Nanobody mutations against a Methanosarcinaceae DUF3303 domain-containing protein

Target sequence: MLFLDISTWDPAERDKVMEHFKKLEVPDGIDIINQWIDLSGNRYFVLYEAESAEAYGAFNLPWTDICIIDSVPVMEAAEFMQLLPKYK

Starting nanobody (VHH): QVQLVESGGGLVQTGDSLRLSCAASGRTDNLRVMGWFRQAPGKERELVAAIFVFFGNTYYADFAKGRFTISRDNAKNMLYLRMSSLKPEDTAVYYCAAADRIRNVYKRESYAYWGQGTQVTVSS

The site on the target runs from a helix (F21 to K23) through a loop (L24 to D28) into a strand (I30 to I37). The nanobody starts with CDR2 mainly against the helix and early loop, and CDR3 against D28 and the strand. Numbering is sequential along each chain, not by an antibody scheme.

All structures and binding effects here are model predictions, and experiments might show otherwise. Each mutant is made from, and compared with, the best design so far, called the parent. Mutations are always in the nanobody.

Mutant 1. N104->S shortens a CDR3 residue that hydrogen-bonds to target D28. The mutation is likely detrimental to binding, and the starting design remains the parent. No reliable pose emerges; serine may be too short to reach the carboxylate.

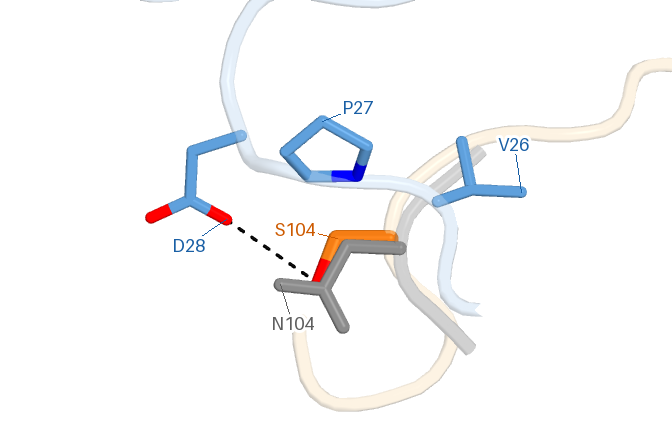
N104->S near target V26, P27 and D28, with the old side chain gray, the new one orange and target residues blue. Here and below, any dashes link polar atoms that lie close in one sampled model; the description keeps to bonds found in a majority of the models.

Mutant 2. R32->K + Y59->F changes a CDR1 arginine with no steady contact and a CDR2 tyrosine that lies against target L24 and E25, hydrogen-bonding to the L24 backbone. The predicted change in binding is an increase, making this the parent. K32 packs against target N34, while F59 keeps only E25. Nanobody N57 takes over the L24 backbone bond, F52 meets L24, and R101 adds packing with target D31. These new contacts may outweigh the lost hydroxyl, but neither mutation can be credited alone.

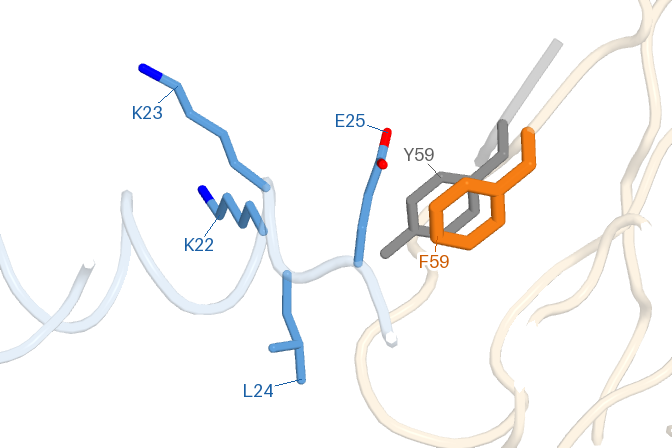
Y59->F beside target K22 to E25.

Mutant 3. K32->V replaces the lysine resting on target N34. The model expects greatly diminished binding, so the parent stays. The complex cannot be placed with confidence. A short, branched side chain probably lacks lysine's reach and suits the polar neighbor poorly.

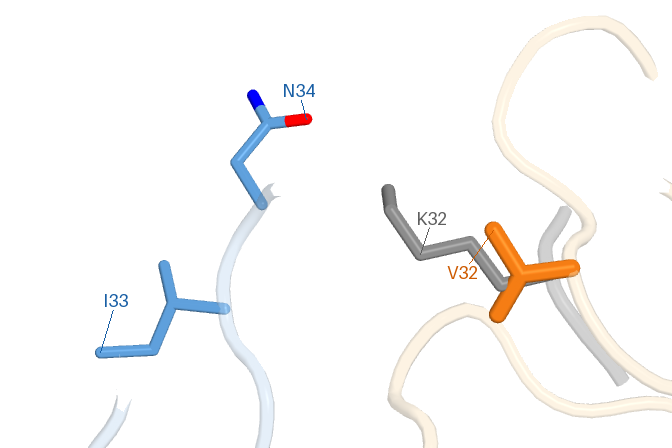
K32->V near target I33 and N34.

Mutant 4. R103->Y + N104->M replaces the CDR3 residues that form a salt bridge with target D31 and a hydrogen bond with target D28. The pair is likely very detrimental to binding and is dropped. No dependable pose is found, plausibly because both acids lose a polar partner at once.

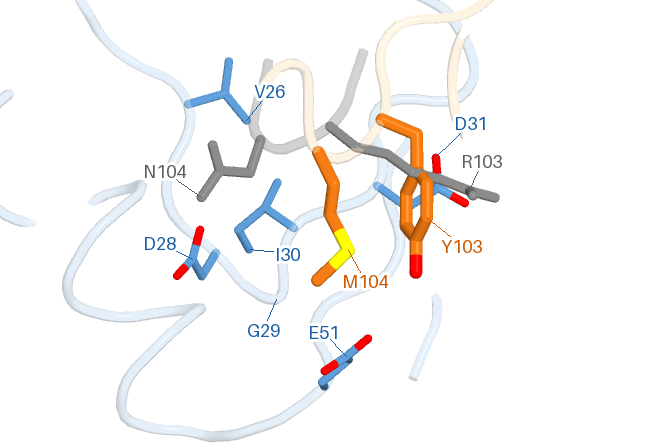
R103->Y + N104->M near target D28, G29, I30 and D31.

Mutant 5. T58->E + F59->Y changes a CDR2 threonine with no steady contact and the ring lying on target E25. Predicted binding is about unchanged, and the parent is kept. E58 also finds no partner. Y59 regains its bond to the target L24 backbone as nanobody N57 loses its own, which suggests an even trade.

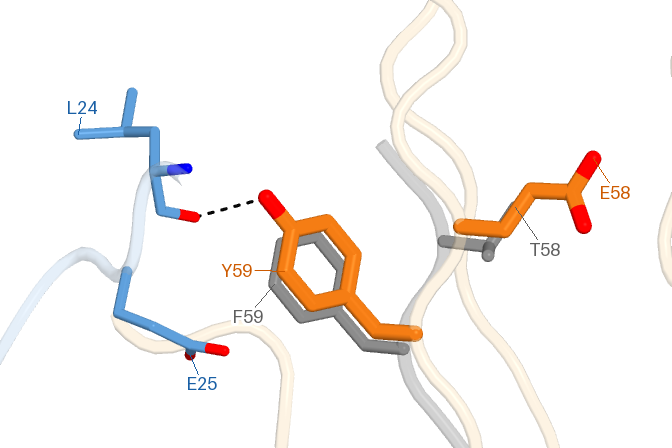
T58->E + F59->Y near target L24 and E25.

Mutant 6. K32->L + N57->Q alters the contact with target N34 and the CDR2 asparagine that packs against target K22 and hydrogen-bonds to the backbone of F21, K22 and L24. The model expects much weaker binding, and neither mutation is kept. The pose is uncertain. Glutamine's extra carbon may misplace the amide, and leucine removes the polar tip at 32.

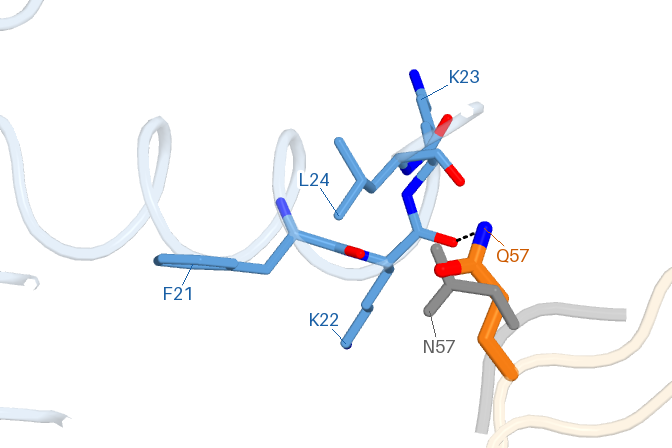
N57->Q beside target F21 to L24.

Mutant 7. F55->Y adds a hydroxyl to the CDR2 ring that packs against target F21. It is likely to harm binding greatly and is rejected. Y55 leaves F21 to contact and hydrogen-bond with target Q35. Nanobody F59 gains target L24, but K32 loses N34 and N57 loses the L24 backbone. The new bond apparently comes at the cost of a better hydrophobic fit.

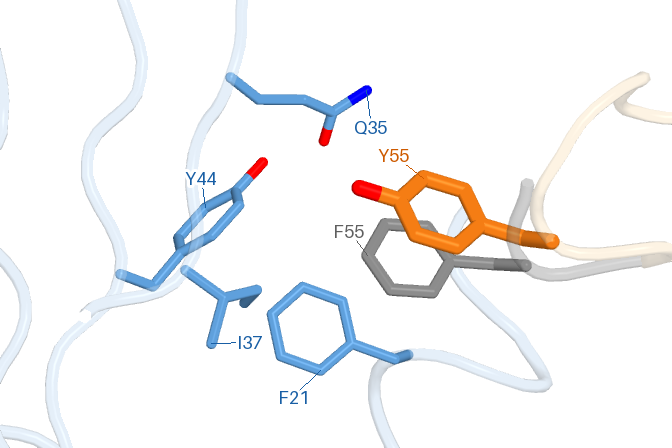
F55->Y among target F21, Q35, I37 and Y44.

Mutant 8. F52->Y adds a hydroxyl to the CDR2 ring that lies against target L24. Predicted binding increases, and this becomes the parent. Y52 keeps L24 and adds a hydrogen bond to the target V26 backbone. Unlike at 55, the hydroxyl finds a partner without sacrificing packing, which probably explains the gain.

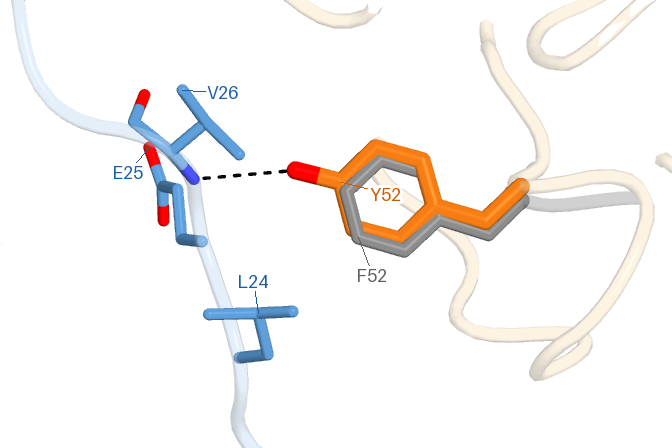
F52->Y beside target L24, E25 and V26.

Mutant 9. D100->L + R101->K changes a CDR3 aspartate that grazes target I33 and an arginine that packs against I33 and D31, forming a salt bridge with the latter. The model expects sharply diminished binding, so the parent stands. No convincing pose results. Lysine keeps the charge but may not replace arginine's broad, flat tip; leucine could also disturb the loop.

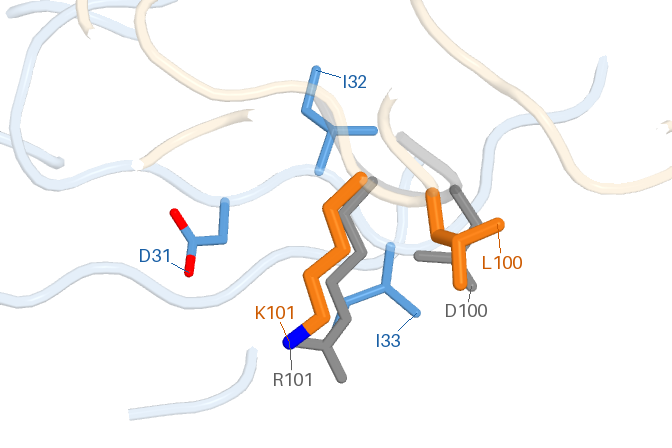
D100->L + R101->K near target D31, I32 and I33.

Mutant 10. Y52->H + F59->P replaces the rings that contact target L24 and V26, and target E25, respectively. This is likely highly detrimental to binding and is discarded. H52 only brushes L24, and P59 has no steady contact. Nanobody N57 loses the target F21 backbone, and I102 loses its packing with V26. The smaller side chains seem unable to cover the target loop.

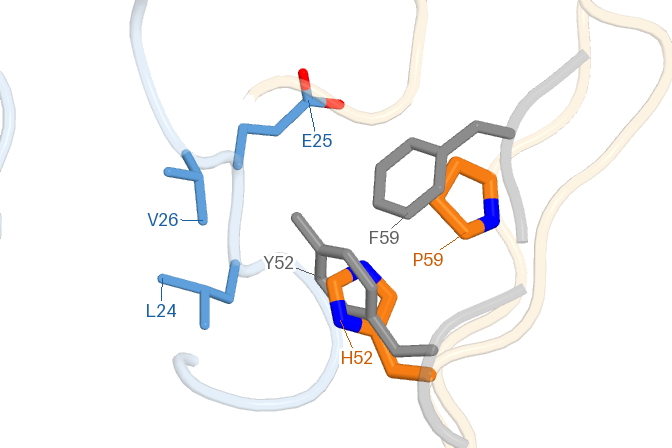
Y52->H + F59->P beside target L24, E25 and V26.

Mutant 11. N57->T + I102->V changes the backbone-binding asparagine and a CDR3 isoleucine that packs against target V26 and I32 and pairs backbone to backbone with I32. The predicted change is a large decrease in binding; the parent stays. V102 keeps those contacts. T57 retains target F21 and K22 and adds K23 packing, but misses the L24 backbone, while nanobody Y52 loses its L24 packing. The contacts point toward 57, though valine's smaller bulk may matter too.

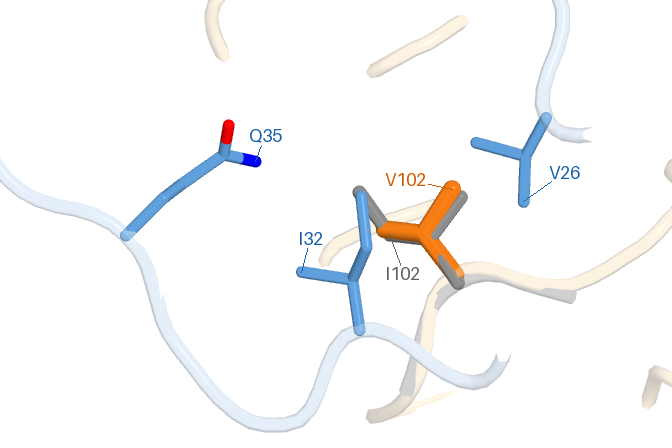
I102->V near target V26, I32 and Q35.

Mutant 12. F54->A + K107->R changes a CDR2 ring that now only skims target Q35 and a CDR3 lysine salt-bridged to target D28. The model expects improved binding, and both mutations enter the parent. A54 still skims Q35, and R107 makes only faint contact with D28. The contacts do not explain the gain, but suggest that neither the ring nor this salt bridge is essential.

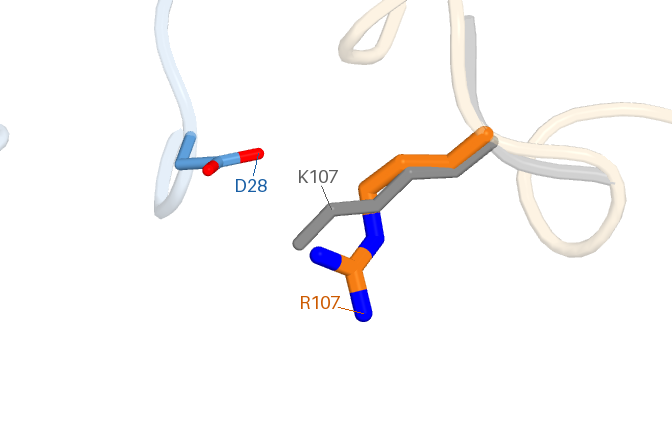
K107->R beside target D28.

Mutant 13. F55->R + R107->K replaces the ring on target F21 and restores lysine where arginine grazes target D28. The pair is likely very harmful to binding and is not kept. No reliable pose is found. Earlier parents tolerate K107, so the charge at 55 is the likelier cause.

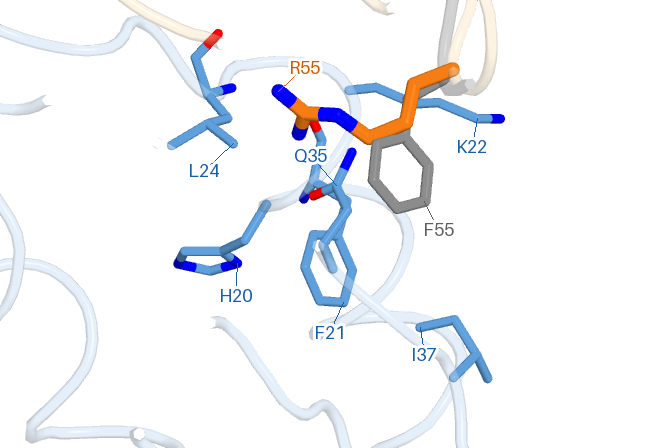
F55->R laid onto the parent's pose, near target F21, L24, Q35 and I37.

Mutant 14. F59->R + R103->M replaces the ring on target E25 and an arginine salt-bridged to target D31. Predicted binding falls steeply, leaving the parent in place. R59 forms a salt bridge with E25 and hydrogen-bonds to the target K23 and L24 backbone, while M103 merely packs against D31. Nanobody Y52 loses both L24 and V26. The new polar contacts apparently cannot repay these losses.

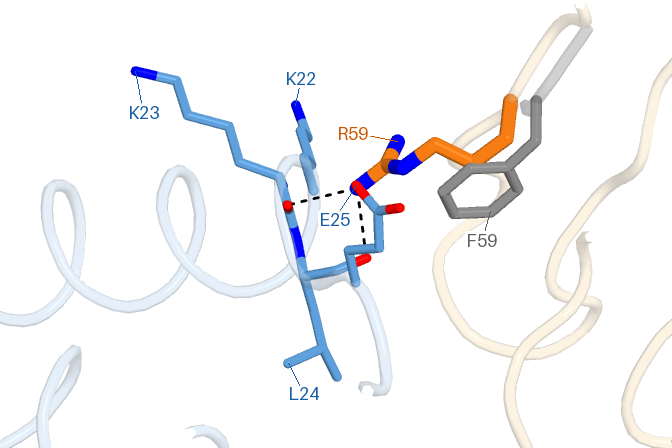
F59->R beside target K22 to E25.

Mutant 15. I102->Y + R107->Q changes the isoleucine against target V26 and I32 and the arginine near target D28. The model expects far weaker binding, and the pair is dropped. Y102 keeps I32 but loses V26, and Q107 hydrogen-bonds to D28. Nanobody F55 trades target F21 for Q35, and K32 loses N34. The bulky tyrosine may be shifting the whole interface.

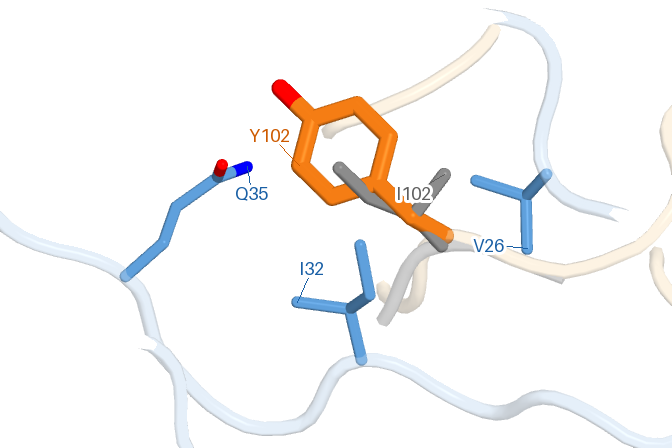
I102->Y near target V26, I32 and Q35.

Mutant 16. Y52->F + F59->Y removes the hydroxyl bonded to the target V26 backbone and adds one to the ring on target E25. The swap is likely very detrimental to binding, so the parent is retained. F52 keeps only target L24, and Y59 again takes the L24 backbone bond from nanobody N57. K32 loses target N34, and I102 loses V26. Mutants 5 and 8 suggest that the missing hydroxyl at 52 matters more.

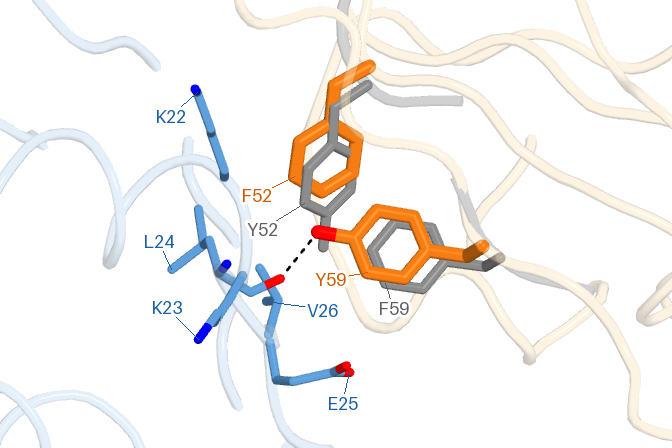
Y52->F + F59->Y along target K22 to V26.

Mutant 17. F55->R alone replaces the ring against target F21. The predicted change is a large loss of binding, and the parent stays. Again the pose is unresolved. This mutation is enough to account for mutant 13, probably because it brings a charge to a hydrophobic patch.

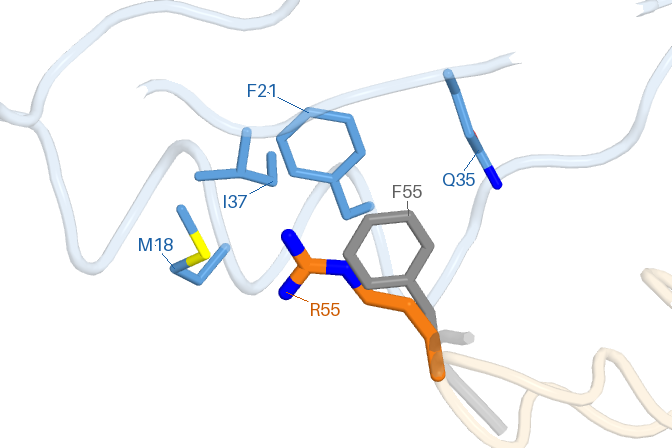
F55->R laid onto the parent's pose, near target M18, F21, Q35 and I37.

Mutant 18. Y52->R + N57->S replaces the tyrosine on target L24 and V26 and the asparagine bonded to the F21, K22 and L24 backbone. The model expects greatly diminished binding, and both are rejected. R52 takes over the F21 and L24 bonds, leaving S57 only K22. Nanobody F59 gains target L24, but K32, I102 and N104 lose packing with target N34, V26 and D28, respectively. Replacing the hydrogen bonds seems insufficient without the surrounding fit.

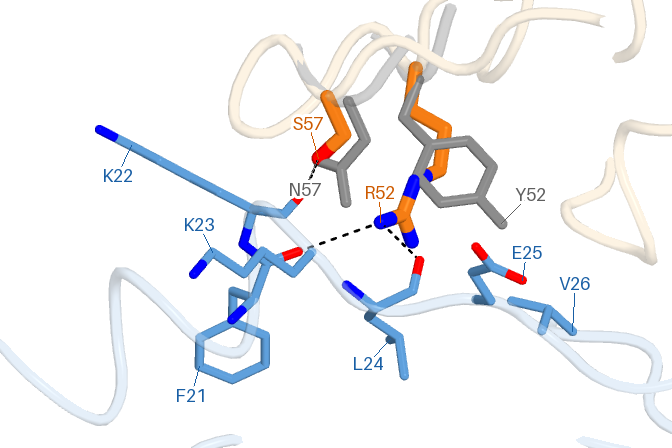
Y52->R + N57->S along target F21 to V26.

Mutant 19. Y52->T + Y106->N replaces the tyrosine on target L24 and V26 and a CDR3 tyrosine that brushes target E25. This is likely to weaken binding severely and is not carried forward. No trustworthy pose emerges. Threonine probably cannot span L24 and V26, though the change at 106 may contribute.

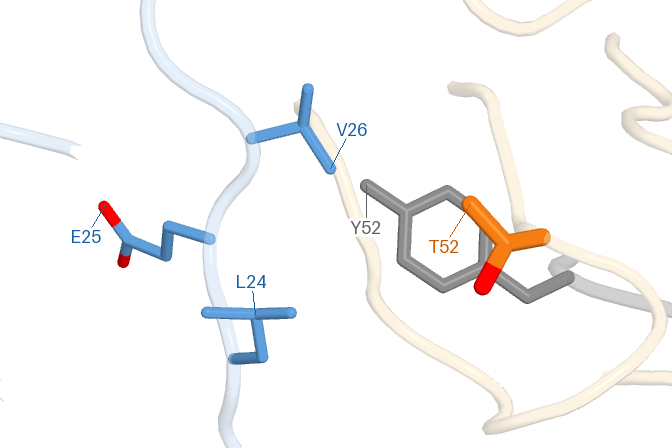
Y52->T beside target L24, E25 and V26.

The best design is mutant 12, carrying R32->K + F52->Y + F54->A + Y59->F + K107->R. It is predicted to bind far better than the start, with a confidently modelled interface in which K32 also hydrogen-bonds to target N34.

Final nanobody: QVQLVESGGGLVQTGDSLRLSCAASGRTDNLKVMGWFRQAPGKERELVAAIYVAFGNTFYADFAKGRFTISRDNAKNMLYLRMSSLKPEDTAVYYCAAADRIRNVYRRESYAYWGQGTQVTVSS

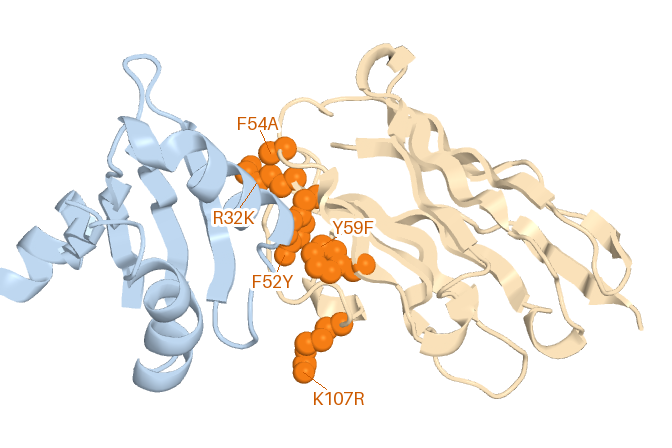
The final complex, with the target pale blue, the nanobody pale orange and side chains that differ from the start as orange spheres.

Along the target's helix and early loop, the predictions favor aromatic packing combined with backbone hydrogen bonds. That means phenylalanine at nanobody 55 against target F21, tyrosine at 52 reaching L24 and V26, asparagine at 57 along the F21, K22 and L24 backbone, and an aromatic ring at 59 over E25.

Across the rest of the site, they favor arginines at 101 and 103 for target D31, asparagine at 104 for D28, isoleucine at 102 against V26 and I32, and lysine at 32 for N34. Several of these preferences rest on paired mutations and are less certain. Positions 54, 58 and 107 appear more permissive.

The predictions argue against a hydroxyl or positive charge at 55, aliphatic residues at 32, serine at 104, and any new polar contact that costs the packing around target F21, L24 and V26.